# Reading a Binder Interface, Edit by Edit

The target is the PsbP C-terminal domain-containing protein from Planctomycetaceae.

Target sequence: MSSRIWLLLITLVVATGCESRPSAPVLSDAPVYQNDQAGFRFRVPDGWLQTASTYLPPGELESERFVVRYQMRSPEQGANLQVLAVNDAPGLDLAEHHAGPSFRVDRWKPQAEPEALEIGGADGVRLVYSGRIGKREMTKEIVAFRRDDGRVYSFVGLFWSTDEKARQQIRRAVESIVWRG

Starting binder: MSEFELNLDDFTEEQLKALKELRKQVGGKPAILDIVYIKKKDVDKYIKEEGLSDTPKAVIPSDSPNYPFLNILRQ

Folding the sequences together gives this model.
Amino acid sequence: MSSRIWLLLITLVVATGCESRPSAPVLSDAPVYQNDQAGFRFRVPDGWLQTASTYLPPGELESERFVVRYQMRSPEQGANLQVLAVNDAPGLDLAEHHAGPSFRVDRWKPQAEPEALEIGGADGVRLVYSGRIGKREMTKEIVAFRRDDGRVYSFVGLFWSTDEKARQQIRRAVESIVWRG
Amino acid sequence: MSEFELNLDDFTEEQLKALKELRKQVGGKPAILDIVYIKKKDVDKYIKEEGLSDTPKAVIPSDSPNYPFLNILRQ
């Protein structure tokens, strides 16, 4: 009496992490943004404008590296979504860091306790603030991810506190994040 | 405020050529480069609404024929 189990070796190579560099400066085809260097992608809100901004030093373009700010802006209202990266460090308090000056507001007022969440394979924290820009009450809603590359990636939404459409567009974009690695 | 890094090796040949031509228009002076990914039909409206009529700019083809890049140099 003999019983044989034949294991069929499937040589299916799953090409995980097989990404190339972006062919354009940090911009992607709408509606998806993909950043292979940082290892994430997400869905840009429909109809929003994607902008990358960098400083160009004087003279010929001989620098190999530029610091680029990436943002998306709603065409209808002043809503904005930015992706920022900072080096992580012991003692970096994300809630205090993001309460500091930005968007011409000297101090952002916390509106909720930090909320832990998981998005697209990474642990993050949601931070919600209010402030005034001009005569408008603004909300700054951030989801920050401490990554194993030693950086903190912050998705910073800015919108009028009464703009529920922009709030939901930003939340859906952030919820669409997929992390690699 | 920290941002991502861009390497000139990541530019397409067409983007780099357009950037060099824009730099010549401003005499190689320092500037802020904005690259806007925008629907072709919305380019003129964007230029008007942002007050960019006199600002050095170029429309660059992308892989998506209805979504060019609008490169803008601000001084």

Every structure here is a computer model, and whether an edit strengthens, weakens or maintains binding is likewise a computed judgment, not a laboratory measurement.

## 1. S2D/L6I/Y37L

Q: In the binder's first loop, S2 hydrogen-bonds to the backbone of the target's A85, while L6 pairs backbone to backbone with F66 and sits against F66 and V68. On strand 2, Y37 hydrogen-bonds to the target's D29 and pairs through its backbone with Q50. What does the variant S2D/L6I/Y37L do?

A: Computed binding goes up, and all three edits enter the working design. D2 now only grazes L84 and A85, and I6 keeps its backbone pairing and its contact with V68. L37 gives up the bond to D29 but gains contact with L27. The binder's D9 also no longer sits close to the target's E64; easing that like-charge proximity may help, though the edits cannot be separated.

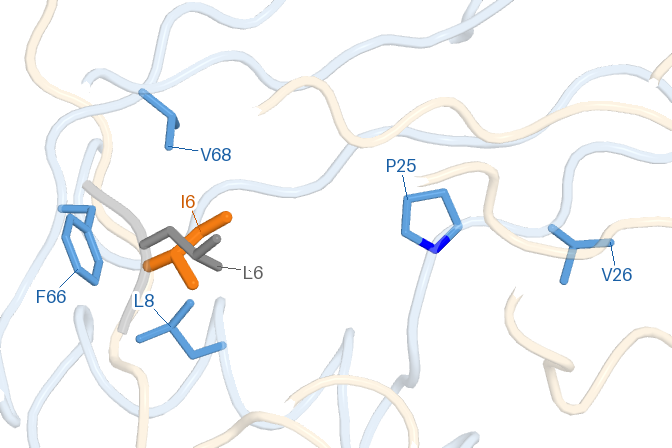
Close-up of L6I, with the old side chain gray, the new one orange and the target's residues, including F66 and V68, blue. Throughout, dashed lines are the polar contacts of just the one model drawn; the discussion ignores those that don't recur across predictions.

## 2. L8F/V36P/E50Q

Q: L8, on strand 1, rests against the target's L61 and F66 and pairs through its backbone with E64. V36, on strand 2, lightly touches Q50 and T51, and E50, on helix 2, forms a salt bridge with R73. How does L8F/V36P/E50Q fare?

A: This variant is predicted to be very harmful, so the working design stays as it was. The model offers no trustworthy placement for the new residues, so there are no new contacts to read. One plausible culprit is V36P: proline has no backbone N–H and generally fits poorly within a strand.

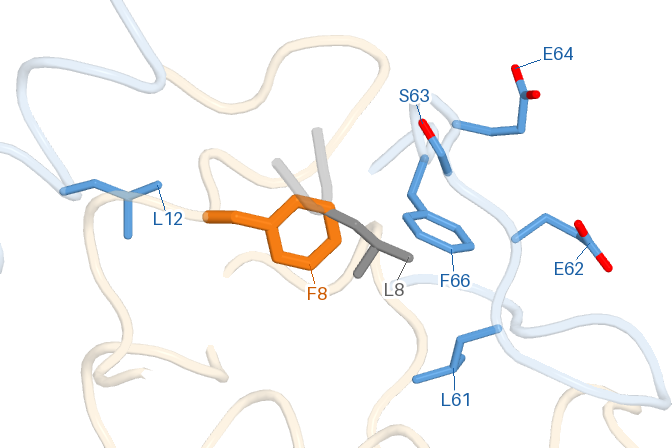
Close-up of L8F, the variant laid onto the earlier design's pose, with the target's L61, E64 and F66 among the residues drawn.

## 3. D9L/R23K/S64R

Q: D9, on strand 1, just touches the target's S63. R23, on helix 1, lies against L56 and L61 and hydrogen-bonds to the backbone of P57 and G59. S64, in a loop, has no steady contact. What follows from D9L/R23K/S64R?

A: The trio is predicted to improve binding and is carried forward. L9 pairs through its backbone with the target's F66 and rests against V68; K23 reproduces the contacts of R23, and R64 still finds no steady partner. The pose shifts too, bringing the binder's M1 to L92 and E3 into a hydrogen bond with H97, while F4 loses its backbone pairing with V68. A greasy leucine probably suits V68 better than a charged aspartate would, but no variant tests D9L alone.

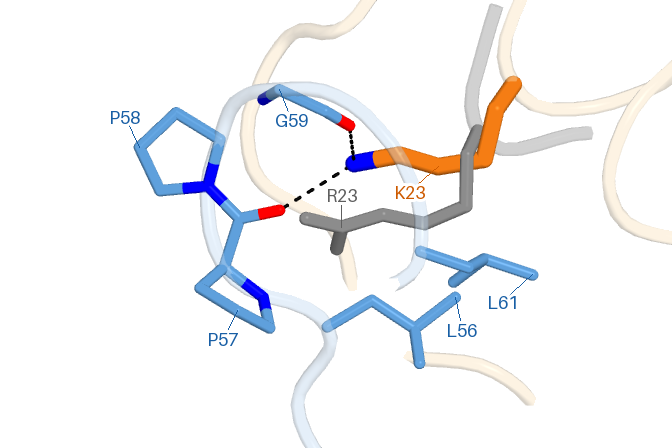
Close-up of R23K, with the target's L56, P57, G59 and L61 among the residues drawn.

## 4. E5K/L33I/L37M

Q: After that shift, E5 in the first loop forms a salt bridge with the target's R69 and also meets V68. On strand 2, L33 pairs through its backbone with T54 and lies against T54 and L56, while L37 pairs with Q50 and touches L27. What does E5K/L33I/L37M change?

A: Computed binding goes down sharply, and none of the edits is kept. No reliable pose emerges, so the fate of each contact is unknown. The likeliest problem is charge: E5K places a positive side chain where a negative one had faced the positive R69.

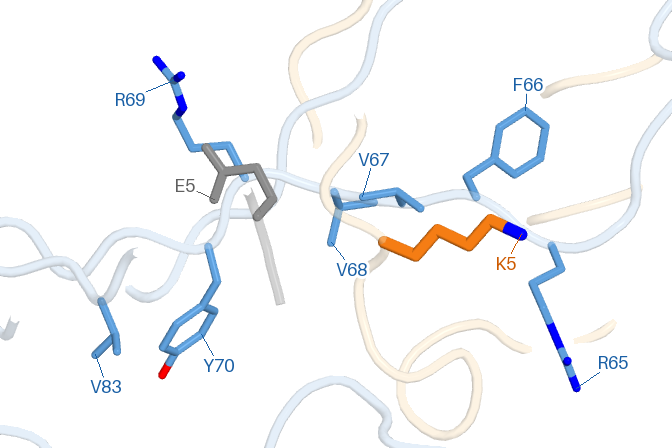
Close-up of E5K, the variant laid onto the earlier design's pose, with the target's R65, V68 and R69 among the residues drawn.

## 5. P30Y/I32V/L33F

Q: P30, in the loop before strand 2, touches the target's Y55 and P58. Next along, I32 sits against Y55, and L33 pairs with T54 and covers L56. What happens with P30Y/I32V/L33F?

A: The combination is predicted to impair binding severely; the working design is unchanged. Y30 and F33 hold the contacts of the residues they replace, but V32 leaves Y55 and merely skims T54. The pose moves, and distant contacts vanish, including M1 with V86 and Y46 with R73. Valine's smaller side chain may explain the lost Y55 contact, but not necessarily the whole drop.

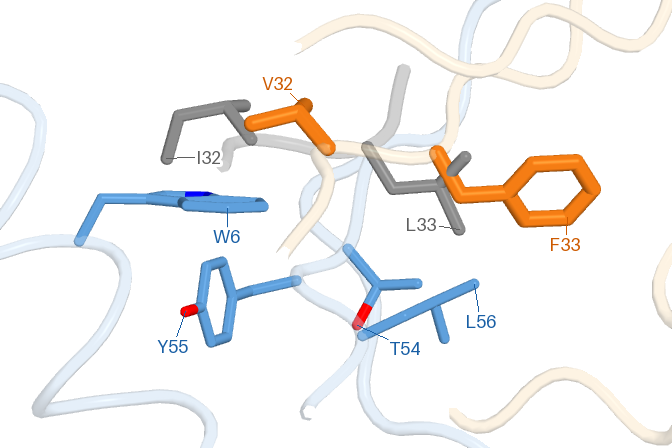
Close-up of L33F and I32V, with the target's T54, Y55 and L56 among the residues drawn.

## 6. I6R/L8V/L16M

Q: I6 now makes a backbone hydrogen bond to the target's N35 and nestles against F40, V83 and Y153. L8 lies against R65 and V67, and L16, on helix 1, against E64. What does I6R/L8V/L16M do?

A: It is predicted to be strongly harmful and is set aside. The binder's first segment relocates: R6 ends up by the target's R104, V8 by N80, and M16 has no steady contact. E3 also loses its hydrogen bond to H97. A charged arginine is probably a poor fit for the largely hydrophobic surroundings of I6.

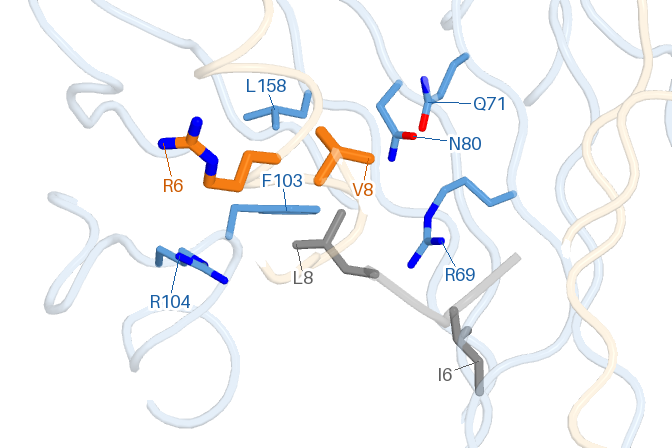
Close-up of L8V and I6R, the old binder laid onto the new pose, with the target's N80 and R104 among the residues drawn.

## 7. L8T/D10S/R64N

Q: L8 still touches the target's R65 and V67. Its strand neighbor D10 forms a salt bridge with R65, and R64 reaches nothing steadily. What is the effect of L8T/D10S/R64N?

A: Computed binding goes up, and the three edits join the working design. T8 keeps R65 but not V67, S10 exchanges the salt bridge for a hydrogen bond to R65, and N64 hydrogen-bonds to D29. Elsewhere, the binder's N7 reaches V26 and I35 reaches L27. The new polar contact between N64 and the target's D29 is a reasonable contributor, though the gain belongs to the set.

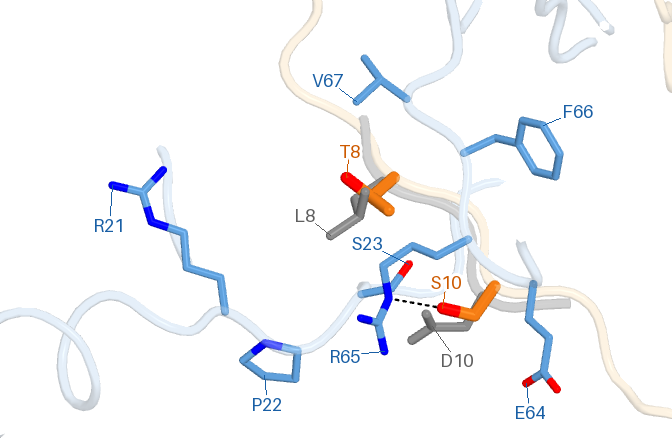
Close-up of L8T and D10S, with the target's E64, R65 and V67 among the residues drawn.

## 8. P30V/L33M/Y46V

Q: P30 touches the target's Y55 and P58, L33 pairs with T54 and covers L56, and Y46, on helix 2, rests against L49. Does P30V/L33M/Y46V alter the prediction?

A: Yes: the variant is predicted to be harmful, and the working design stands. V30 and M33 preserve the old contacts, whereas V46 swaps L49 for W6. The smaller valine may not cover L49 as tyrosine does, but the contacts leave much of the decline unexplained.

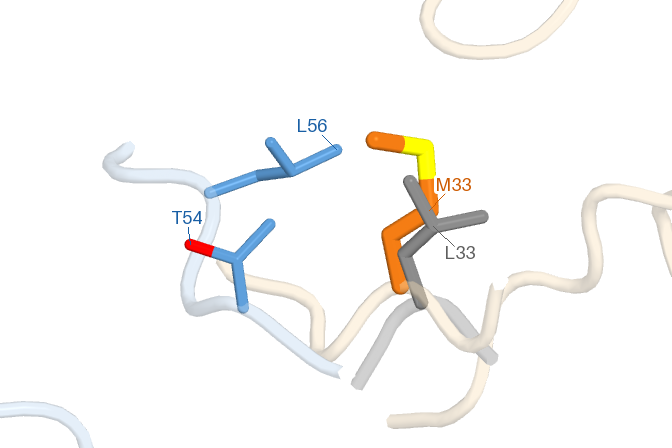
Close-up of L33M, with the target's T54 and L56 drawn.

## 9. M1I/F11K/I32Q

Q: M1 lies against the target's V86, L92 and H97. F11, just after strand 1, pairs through its backbone with E64 and covers F66, while I32 sits against Y55. What comes of M1I/F11K/I32Q?

A: Binding is predicted to suffer badly, and the edits are discarded. I1 has no steady contact, K11 only skims E64, and Q32 leaves Y55 for a light touch on S53 and T54. The binder's N7 also loses its hydrogen bond to Y33. Replacing hydrophobic side chains with polar ones at 11 and 32 likely weakens the fit to F66 and Y55.

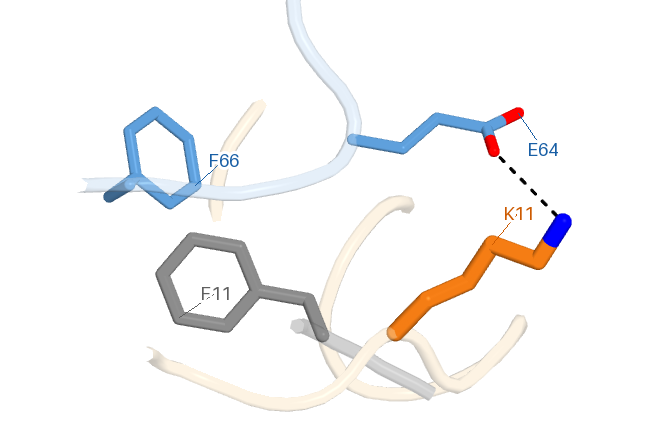
Close-up of F11K, with the target's E64 and F66 drawn.

## 10. E3L/N7M/L19W

Q: E3 hydrogen-bonds to the target's H97 and touches V86. N7 hydrogen-bonds to Y33, pairs through its backbone with V68, and contacts V26 and Y70. L19, on helix 1, sits against L61. How does E3L/N7M/L19W compare?

A: Computed binding falls a long way, leaving the working design in place. L3, M7 and W19 each retain only glancing contacts, the pose shifts, and F4 loses its backbone pairing with A85. Neither leucine nor methionine can replace the side-chain hydrogen bonds of E3 and N7, which probably matters here.

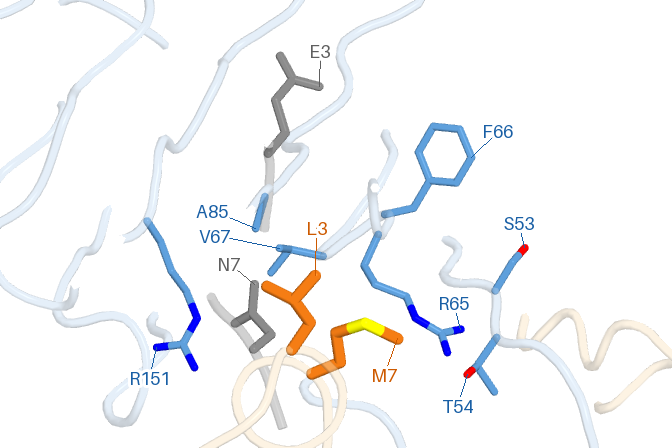
Close-up of N7M and E3L, the old binder laid onto the new pose, with the target's F66, V67 and A85 among the residues drawn.

## 11. E3D/E5T/I35Q

Q: E3 bonds to the target's H97, and E5 holds its salt bridge with R69 while touching V67 and V68. I35, on strand 2, pairs through its backbone with A52 and rests against L27. What does E3D/E5T/I35Q do?

A: The prediction is a plain loss, and the edits go no further. D3 keeps the bond to H97 but trades V86 for L84. T5 hydrogen-bonds to the backbone of V68, and Q35 keeps the contacts of I35. The clearest loss is the salt bridge to R69, since threonine carries no charge.

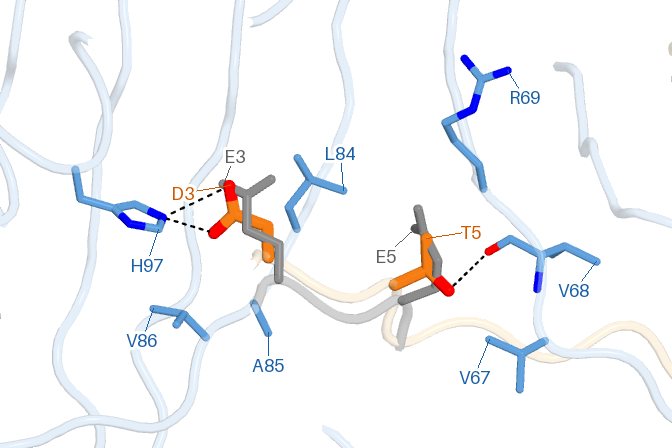
Close-up of E5T and E3D, with the target's V68, R69, V86 and H97 among the residues drawn.

## 12. I6L/D34P/Y46N

Q: I6 bonds through its backbone to the target's N35 and lies among F40, V83 and Y153. D34, on strand 2, grazes A52 and S53, and Y46 covers L49. What does I6L/D34P/Y46N bring?

A: It is predicted to be very damaging, so the working design remains. L6 keeps the N35 bond but exchanges F40 for L84 and A85; P34 grazes the same residues, and N46 touches nothing steadily. The pose shifts, and F11 loses its backbone pairing with E64. Proline within a strand is again a plausible source of trouble, though not an isolated one.

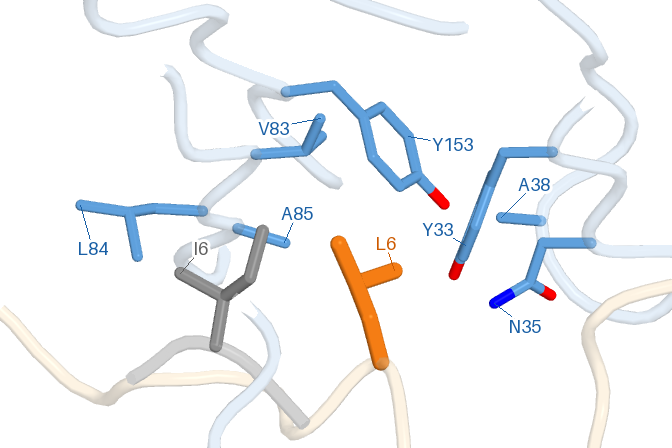
Close-up of I6L, the old binder laid onto the new pose, with the target's N35, V83 and Y153 among the residues drawn.

## 13. F4Y/A31S/L33A

Q: F4 pairs through its backbone with the target's A85 and touches A85, V86 and R151. A31 pairs with L56, and L33 pairs with T54 while covering T54 and L56. Where does F4Y/A31S/L33A lead?

A: Computed binding goes down, and the edits are not adopted. All three backbone pairings survive, but Y4 loses R151 and A33 no longer lies against T54. Alanine's small side chain probably leaves part of the L33 contact unfilled.

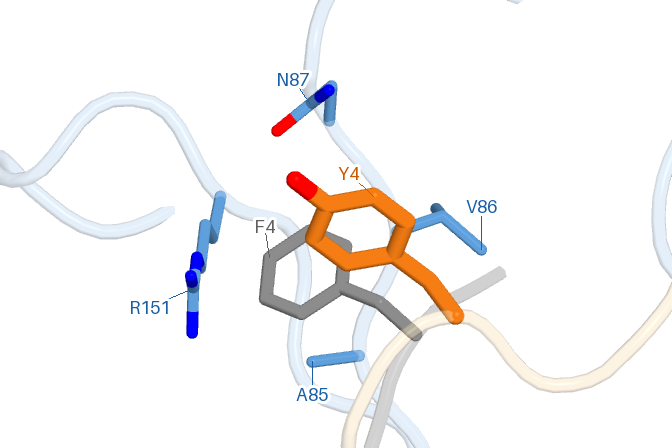
Close-up of F4Y, with the target's A85, V86 and R151 among the residues drawn.

## 14. M1F/L19H/F69Y

Q: M1 contacts the target's V86, L92 and H97, L19 sits against L61, and F69, on strand 4, against L27. What results from M1F/L19H/F69Y?

A: This variant is predicted to impair binding greatly and is rejected. F1 finds no steady contact and H19 moves to L56, while Y69 keeps L27 and adds a hydrogen bond to its backbone. The pose shifts, costing E3 its contacts with H97 and F4 its pairing with A85. The bulkier phenylalanine may not fit where M1 sat; the new tyrosine bond evidently does not compensate.

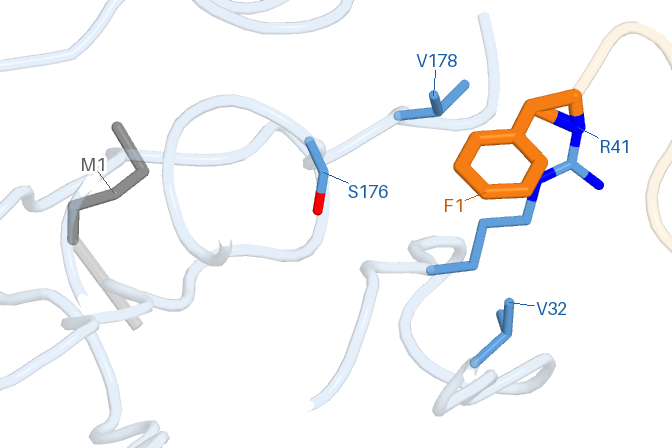
Close-up of M1F, the old binder laid onto the new pose, with the target's V32, R41, S176 and V178 drawn.

## 15. L9A/S10V/L19F

Q: L9 pairs through its backbone with the target's F66 and lies against V26 and V68. S10 hydrogen-bonds to R65, and L19 sits against L61. What does L9A/S10V/L19F do?

A: Computed binding drops steeply, and the working design is retained. A9 only skims V26 and L27, V10 brushes R21, and F19 has no steady partner. The pose shifts, and E3 again loses H97. Alanine offers less hydrophobic surface than leucine, and valine cannot hydrogen-bond through its side chain; either could contribute.

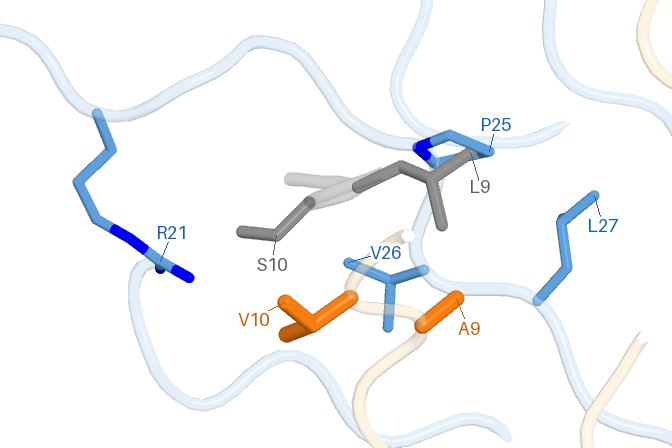
Close-up of L9A and S10V, the old binder laid onto the new pose, with the target's V26 and L27 among the residues drawn.

## The final design

The best design overall is the one reached in section 7, predicted to bind far better than the start.

Final binder: MDEFEINTLSFTEEQLKALKELKKQVGGKPAILDIVLIKKKDVDKYIKEEGLSDTPKAVIPSDNPNYPFLNILRQ

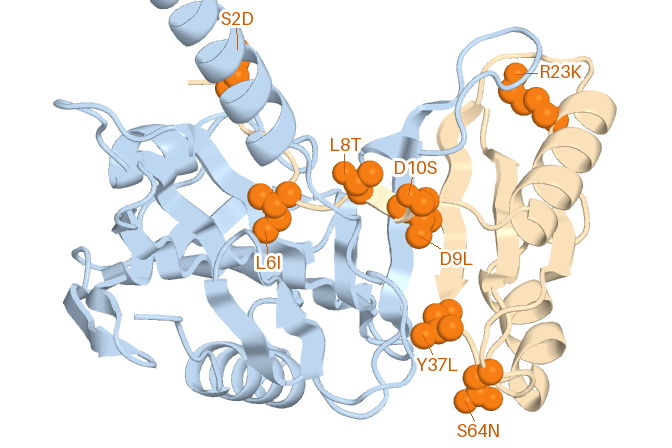
The whole final complex, with the target pale blue, the binder pale orange and the side chains that differ from the start shown as orange spheres.

## What this target wants from a binder

The predictions favor a first segment that alternates in character. E3 and E5 supply acidic side chains for the target's H97 and R69; a positive charge at 5 looks especially risky. I6 and L9 provide hydrophobic contacts, N7 hydrogen-bonds to Y33, and a small polar residue at 10 can serve R65. M1 also appears hard to replace, since both substitutes lose its contacts.

On strand 2, backbone pairing with the target runs from L56 to Q50. The predictions favor hydrophobic residues at 32, 33 and 37, with leucine at 33 preferred over every substitute tried, even those that keep its contacts. Proline inside this strand is best avoided. Around it, L19 covers L61, Y46 covers L49, and N64 offers D29 a polar partner.

Because edits always arrive in threes, these are preferences inferred from groups, not proven effects of single residues.